# Binder mutations against a Desulfatibacillum arrestin-like protein

The target is an arrestin-like N-terminal domain-containing protein from Desulfatibacillum.

Target sequence: MTMMNVQLEGGTIFKPGETITGQVSWYLDKRPKAARVRLFWYTMGKGTEDSQVEEQQVFDKPMQQDNRSFKFKLPIAPYSFSGTLISLRWGVELDIKGVKEVCTKEFVLSPFDKEIVL

Starting minibinder: MNNLERLQSQAGEVSLAFLRAFIRIARNSLYKSPFGTPEEKAAFERAAAAVEAEPTEAAIKDLFRVVYVTDRGVREREERQ

The predicted pose of the binder on its target:
């Protein structure tokens, strides 16, 4: 039985340049050799897909059962936006070596109180 | 307020860093996508070039209008299929 979780503090909408914090946790069948959390964005829609990892945090000496905090300073661009042809989404993902799937929590990066919608 | 009106109001408040990233990303999406018509792609490039030359509020508003119209066009064509 395996279990992974990513939690963001302070909601799901954040401003450019803001520092976001959160927690990751896991319960695995065996002790992992590596665990890290990445800050990323990707595009989706009818157009060409693209993605970018902006920053990562590697967790020292990960255990079989674990809970760790993370902290990222968000860049000033790009903002999140939604459209039919193209959307841009932000997220934090927990990646554990030896586990096929990643655990992701998405959020909106916007200088406004809401996502830009095309 | 509809989405275009909201986009127009946002035009004066987005950063240059965002505009450069947005144009780069949208250009790649449109030019490689089968879903934008040649006319839509040309309109996007004219509006993007105007912002790249001088990012006035008027140029940014026009770019957002062009992107909004293109997105609606793609959606409406798909809804007919």
């Amino acid at each position: 039985m395996t279990m992974m979780n990513v939690q963001l503090e302070g909601g799901t909408i954040f401003k450019p340049g803001e520092t976001i914090t959160g927690q990751v946790s896991w319960y695995l069948d065996k002790r992992p050799k590596a665990a890290r959390v990445r800050l990323f964005w990707y595009t989706m829609g009818k157009g060409t897909e693209d993605s970018q990892v902006e920053e990562q945090q590697v967790f020292d000496k990960p255990m079989q059962q674990d809970n760790r905090s993370f902290k990222f300073k968000l860049p000033i661009a790009p903002y999140s936006f939604s459209g039919t042809l193209i959307s841009l989404r932000w997220g934090v993902e927990l990646d554990i070596k030896g586990v096929k799937e990643v655990c992701t929590k998405e959020f909106v990066l916007s200088p406004f109180d809401k996502e830009i919608v095309l | 307020m509809n989405n275009l009106e909201r986009l127009q109001s946002q035009a004066g408040e987005v950063s240059l860093a965002f505009l450069r990233a947005f144009i780069r990303i949208a250009r790649n999406s449109l030019y490689k996508s089968p879903f934008g018509t040649p006319e839509e792609k040309a309109a996007f490039e004219r509006a993007a070039a105007a912002v790249e030359a001088e990012p006035t509020e008027a140029a940014i508003k026009d770019l957002f209008r062009v992107v909004y119209v293109t997105d609606r066009g793609v959606r409406e064509r798909e809804e007919r299929q």

All structures here are computed, and every verdict on binding is a prediction drawn from them rather than a measurement.

## Trial 1

Does changing the binder's serine 15 to valine give tighter predicted binding than the incumbent, the best design so far?

Prediction: No; binding is far weaker, and the starting design stays. Ser15, in a loop, hydrogen-bonds to target Tyr79 through both backbone and side chain. Valine lacks the hydroxyl, which may be why the variant finds no reliable placement on the target.

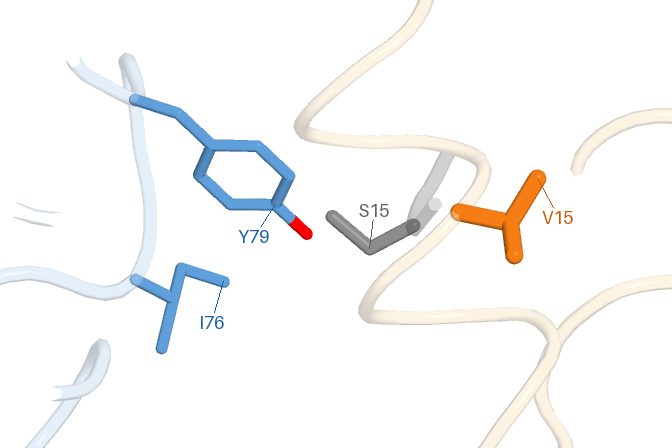
Serine 15 to valine near target Ile76 and Tyr79, with the old side chain gray, the new one orange and target residues blue. Only one of the repeated predictions is pictured each time, with dashes for its possible hydrogen bonds; a bond that most other predictions lack is treated as absent in the text.

## Trial 2

State whether phenylalanine 22 to arginine is predicted to be favourable or unfavourable for binding.

Prediction: Strongly unfavourable. Phe22, in the binder's second helix, rests against target Phe81. With arginine the model cannot settle on a complex, plausibly because this oily surface offers nothing to compensate for burying a charge.

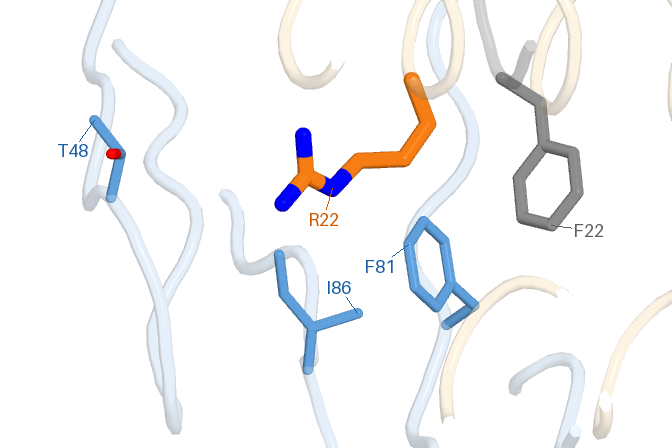
Phenylalanine 22 to arginine, with target Thr48, Phe81 and Ile86.

## Trial 3

With glutamine 10 to asparagine and serine 29 to asparagine, is the binder expected to hold the target more tightly or more loosely?

Prediction: Far more tightly, and this becomes the incumbent. In the first helix, Gln10 lay against target Phe112; Asn10 instead meets Pro78 and Tyr79, hydrogen-bonding to the latter's backbone. In the second helix, Ser29 touched target Ile86; Asn29 nestles against Gly45, Lys46 and Leu85 and bonds to the backbones of Lys46 and Leu85.

The binder shifts, and its Asn3 gains a bond to the backbone of target Val117. Short amides seem well suited to these exposed loop backbones, but this trial cannot divide the credit.

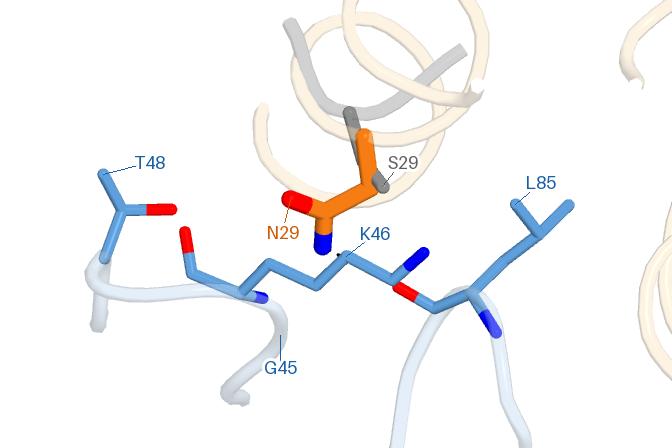
Serine 29 to asparagine, with target Gly45, Lys46, Thr48 and Leu85.

## Trial 4

Is predicted binding gained or reduced with alanine 21 to arginine?

Prediction: Neither, so the incumbent stays. Ala21, in the second helix, sits against target Trp41 and Asp50. Arginine forms a salt bridge with Asp50 and hydrogen bonds with Gln52 and the Ser51 backbone. Contacts lost elsewhere, including binder Phe18 with target Phe81, may offset these.

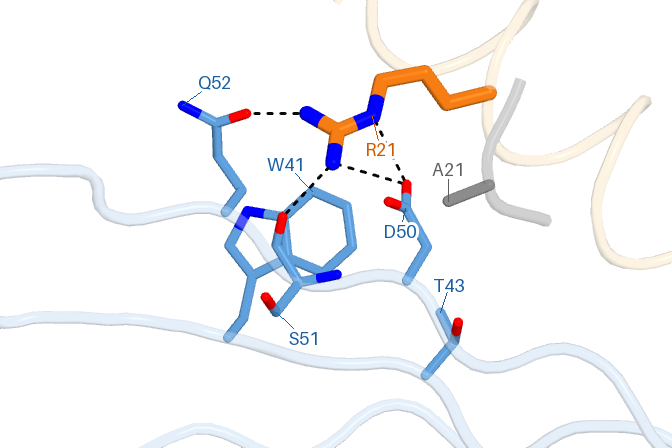
Alanine 21 to arginine, with target Trp41, Asp50, Ser51 and Gln52.

## Trial 5

Does the variant with phenylalanine 18 to tyrosine and arginine 24 to glutamate bind more tightly in the model?

Prediction: No; binding is far weaker, and both mutations are dropped. Both lie in the second helix. Phe18 fits among target Trp41, Pro78, Phe81 and Leu88, and tyrosine keeps all but Phe81. Arg24 forms a salt bridge with target Asp50, whereas glutamate sets acid beside acid. Repulsion is a likely cause, though the pairing leaves that uncertain.

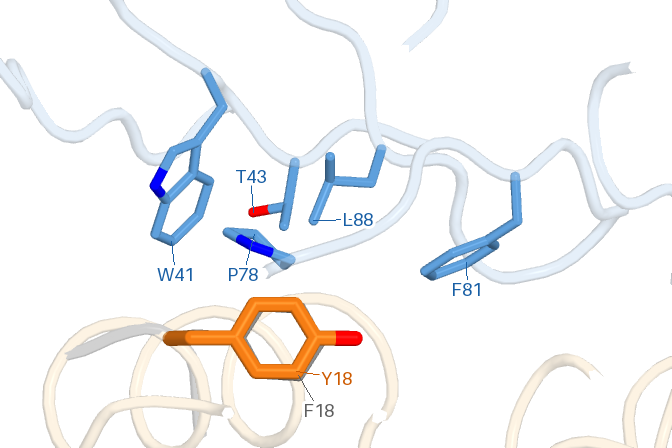
Phenylalanine 18 to tyrosine, with target Trp41, Pro78, Phe81 and Leu88.

## Trial 6

State whether glutamate 13 to aspartate with aspartate 71 to glutamate is predicted to help or harm binding.

Prediction: It does great harm. In the first helix, the shorter Asp13 loses target Ile76 and only grazes Phe112. In the fourth, Glu71 keeps Asp71's bonds to the target backbone at Thr84 and Leu85 and adds Ile86. However, the binder shifts, and its Asn3 loses target Ile116 and Val117. The charges are unchanged, so side-chain length probably matters, at either position or both.

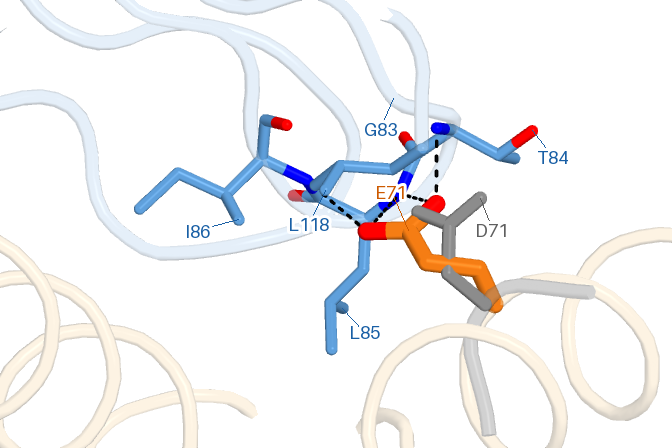
Aspartate 71 to glutamate, with target Gly83, Thr84, Leu85, Ile86 and Leu118.

## Trial 7

Would asparagine 10 to glutamine be expected to make the binder hold more tightly or more loosely?

Prediction: Far more loosely, so Asn10 stays. Glutamine gives up target Pro78 and the Tyr79 backbone bond and returns to Phe112, while the binder slides back toward its starting contacts. Asn29 alone therefore does not sustain the gain of trial 3. In this design, the shorter amide appears to secure the newer pose.

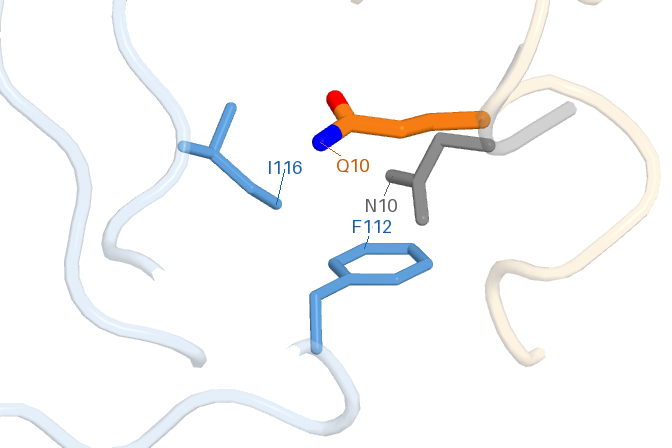
Asparagine 10 to glutamine, with target Phe112 and Ile116.

## Trial 8

Is predicted binding gained or reduced with phenylalanine 18 to tyrosine and lysine 32 to asparagine?

Prediction: Neither, and neither mutation is kept. Tyr18 again retains target Trp41, Pro78 and Leu88 but loses Phe81. Lys32, later in the same helix, only brushed target Lys46 and Thr48, and asparagine makes no lasting contact. Since tyrosine is tolerated here, Glu24 becomes the likelier cause of the loss in trial 5.

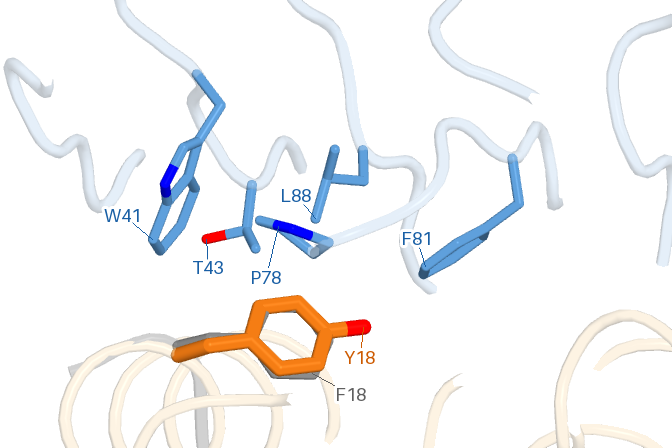
Phenylalanine 18 to tyrosine, with target Trp41, Pro78, Phe81 and Leu88.

## Trial 9

Does the isoleucine 25 to threonine variant bind more tightly than the incumbent in the model?

Prediction: Yes, it binds more tightly and becomes the incumbent. Ile25, in the second helix, lies on a partly polar patch of the target: Thr43, Met44, Thr48, Glu49, Asp50 and Ile86. Threonine keeps most of that packing and adds a hydrogen bond to Thr43, so its mix of methyl and hydroxyl probably suits the patch better. Binder Asn10 also gains a bond to the backbone of target Ile76.

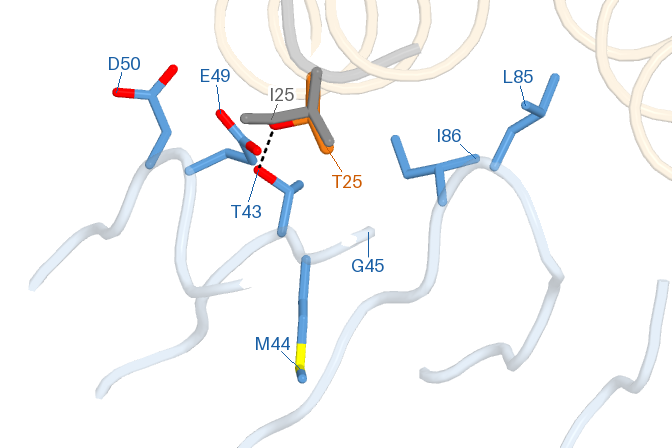
Isoleucine 25 to threonine, with target Thr43, Met44, Glu49, Asp50 and Ile86.

## Trial 10

State whether alanine 17 to lysine is predicted to be favourable or unfavourable.

Prediction: Neither; it looks neutral, and alanine stays. Both residues only skim target Trp41 and Gln52 from the second helix, so the added charge apparently finds no partner.

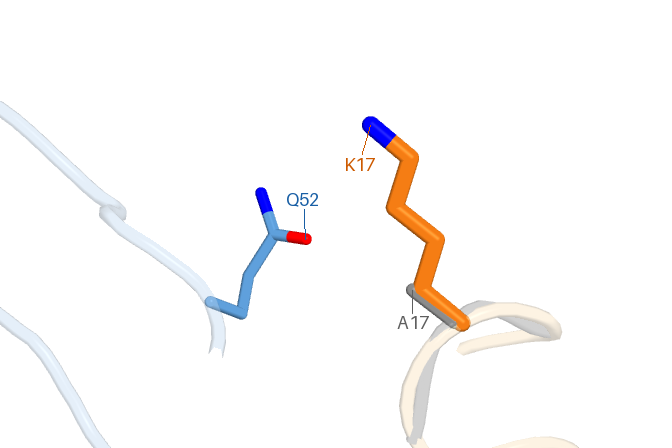
Alanine 17 to lysine, with target Gln52.

## Trial 11

Would arginine 24 to leucine be expected to tighten or loosen binding?

Prediction: Neither; it binds about as well and is not adopted. Leucine loses the salt bridge and hardly reaches target Asp50, while a bridge appears between binder Glu78 and target Lys46. The Asp50 bridge thus seems dispensable, suggesting that trial 5 suffered more from introducing repulsion than from removing attraction.

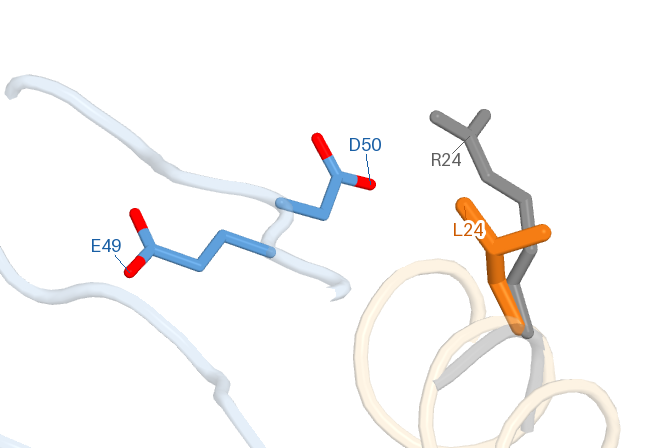
Arginine 24 to leucine, with target Glu49 and Asp50.

## Trial 12

Is predicted binding gained or reduced with arginine 6 to alanine and asparagine 10 to glutamine?

Prediction: Neither, so the incumbent stays. In the first helix, Ala6 keeps arginine's contacts with target Phe112 and Ile116 while removing a positive charge near Lys114. Gln10 loses target Ile76 and Ala77 but, unlike in trial 7, retains the Tyr79 backbone bond. Either Ala6 or the inherited Thr25 could account for this tolerance.

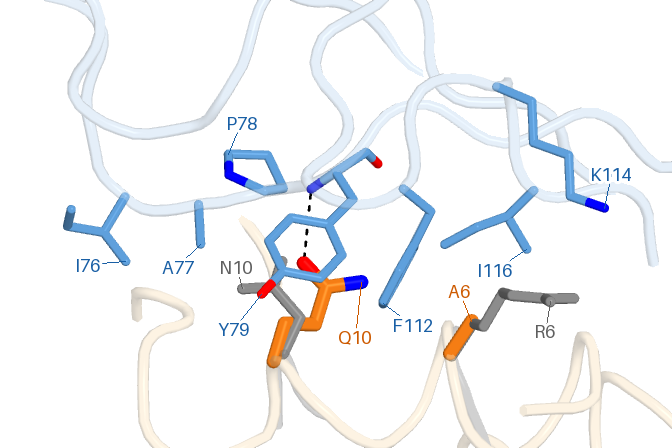
Arginine 6 to alanine and asparagine 10 to glutamine, with target Ile76, Ala77, Tyr79, Phe112, Lys114 and Ile116.

## Trial 13

Does the leucine 30 to isoleucine variant bind more tightly in the model?

Prediction: No, binding is essentially unchanged, and leucine stays. Both isomers touch target Leu85 from the second helix, suggesting that this hydrophobic contact is indifferent to where the side chain branches.

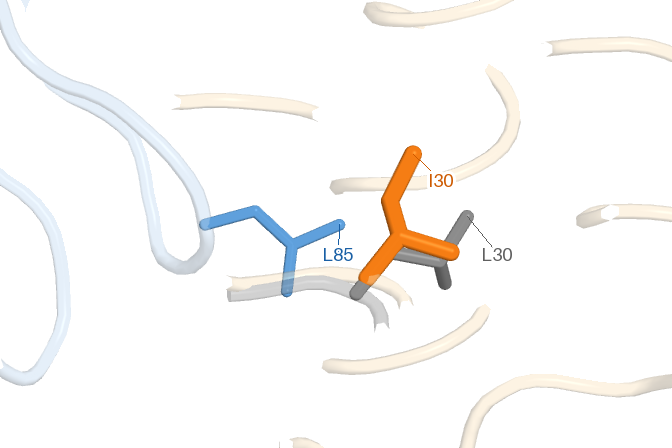
Leucine 30 to isoleucine, with target Leu85.

## Trial 14

State whether arginine 6 to histidine is predicted to be favourable or unfavourable.

Prediction: Neither, and arginine stays. Histidine preserves the packing against target Phe112 and Ile116 and removes the like-charge pairing with Lys114. That repulsion presumably costs little.

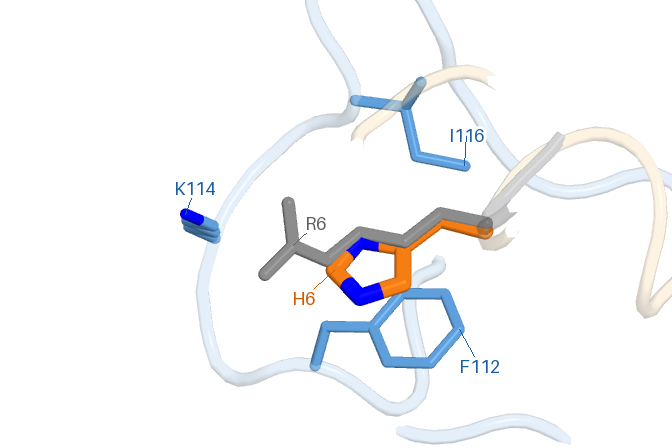
Arginine 6 to histidine, with target Phe112, Lys114 and Ile116.

## Trial 15

Would asparagine 10 to glutamine, alone on the present incumbent, be expected to tighten or loosen binding?

Prediction: Neither; it binds about as well, and Asn10 remains. Glutamine loses target Ile76 and Ala77 but holds the Tyr79 backbone, so Ala6 was not needed in trial 12. This variant differs from that of trial 7 only by Thr25, which may steady the pose enough to accommodate the longer amide. A mutation's effect can depend on a distant residue.

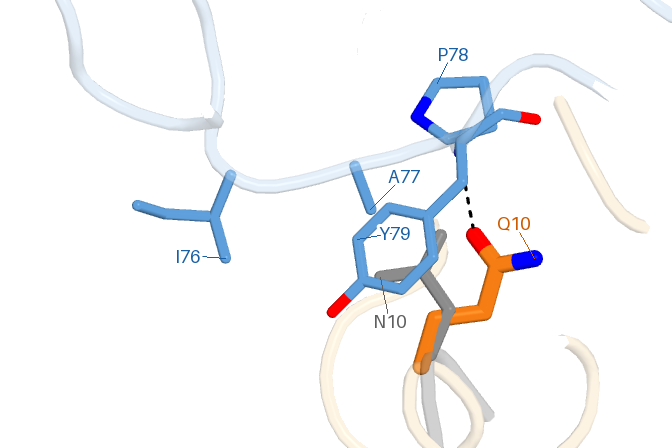
Asparagine 10 to glutamine, with target Ile76, Ala77, Pro78 and Tyr79.

## Trial 16

Is predicted binding gained or reduced with phenylalanine 22 to leucine?

Prediction: Neither, so phenylalanine stays. Phe22 now touches target Phe81 and Ile86, and leucine keeps only Ile86. Taken with arginine's result in the starting design, this suggests the position needs a nonpolar side chain, though not necessarily a ring.

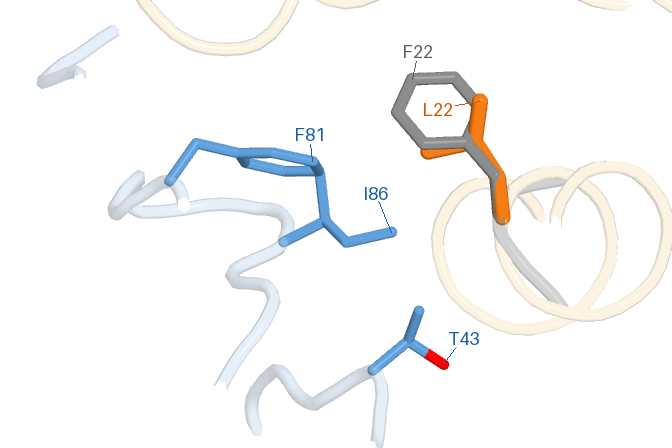
Phenylalanine 22 to leucine, with target Thr43, Phe81 and Ile86.

## Trial 17

Does the arginine 6 to lysine variant bind more tightly in the model?

Prediction: No, binding is essentially unchanged, and the incumbent stands. Lysine reproduces both the packing on target Phe112 and Ile116 and the positive charge near Lys114.

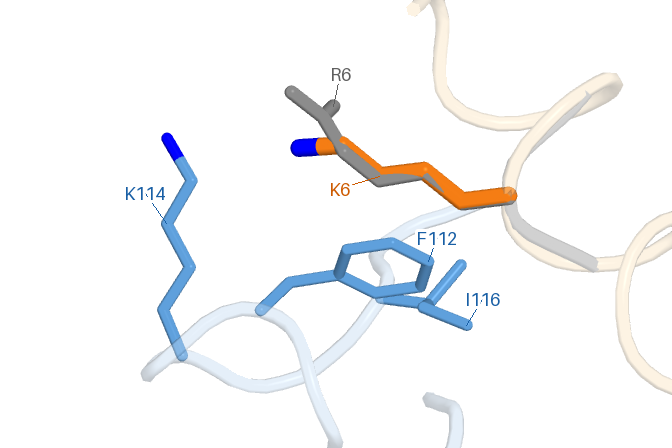
Arginine 6 to lysine, with target Phe112, Lys114 and Ile116.

## Trial 18

State whether leucine 7 to isoleucine is predicted to be favourable or unfavourable.

Prediction: Neither, and leucine stays. From the first helix, Leu7 touches target Phe81, and isoleucine also reaches Ile116 and Leu118. The contacts do not explain why the extra packing brings no gain.

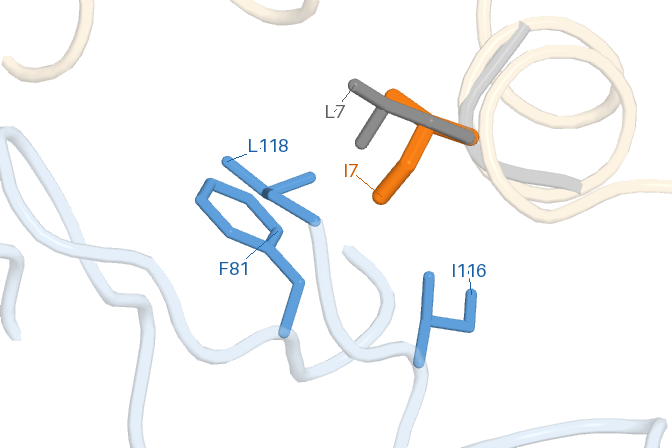
Leucine 7 to isoleucine, with target Phe81, Ile116 and Leu118.

## Trial 19

Would arginine 6 to methionine with alanine 26 to leucine be expected to tighten or loosen binding?

Prediction: Neither; the incumbent stays. Uncharged Met6 lies against target Phe112, Lys114 and Ile116. In the second helix, Ala26 scarcely reaches target Ile86, whereas leucine packs against Leu85 and Ile86. Binder Thr70 and Asp71 lose their packing on Leu85, so one contact may simply replace others.

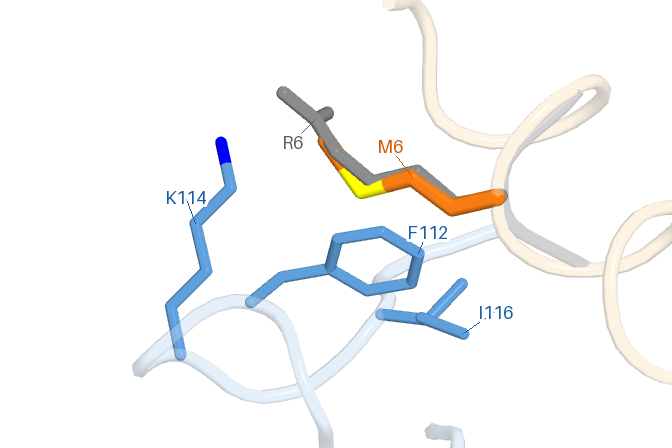
Arginine 6 to methionine, with target Phe112, Lys114 and Ile116.

## What the predictions favor

The best design comes from trial 9 and carries glutamine 10 to asparagine, serine 29 to asparagine and isoleucine 25 to threonine. Its interface is confidently modelled, and it is predicted to bind far more tightly than the start.

Final sequence: MNNLERLQSNAGEVSLAFLRAFIRTARNNLYKSPFGTPEEKAAFERAAAAVEAEPTEAAIKDLFRVVYVTDRGVREREERQ

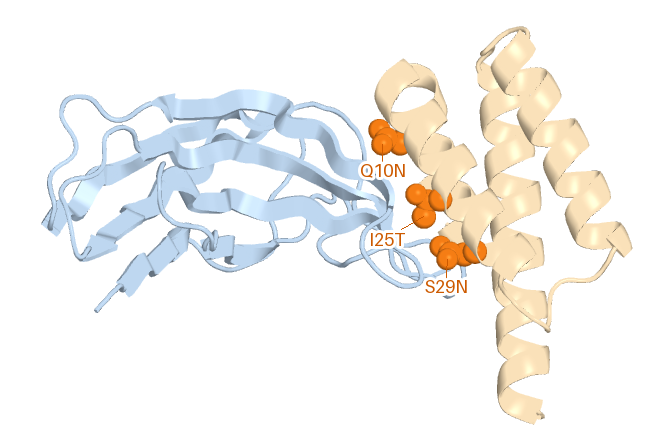
The final complex, with the target pale blue, the binder pale orange and the side chains changed from the start as orange spheres.

The predictions favor short polar side chains that meet the target's loop backbones: binder Asn10 at Ile76 and Tyr79, Asn29 at Lys46 and Leu85, and Asp71 at Thr84 and Leu85. The last two were never changed in isolation, so their individual worth is less certain. Binder Thr25 suits the partly polar patch at target Thr43, and with it present, glutamine also serves at position 10.

Between these polar contacts, the models favor an aromatic residue at binder position 18, against target Trp41, Pro78 and Leu88, and a hydrophobic one at 22, against Ile86. Binder position 6 accepts varied side chains, and added contacts at 7, 21 and 26 bring no predicted gain.

The predictions argue against arginine at binder position 22, valine in place of Ser15 (tried only in the starting design), Asp13 combined with Glu71, and probably an acid at 24 facing target Asp50.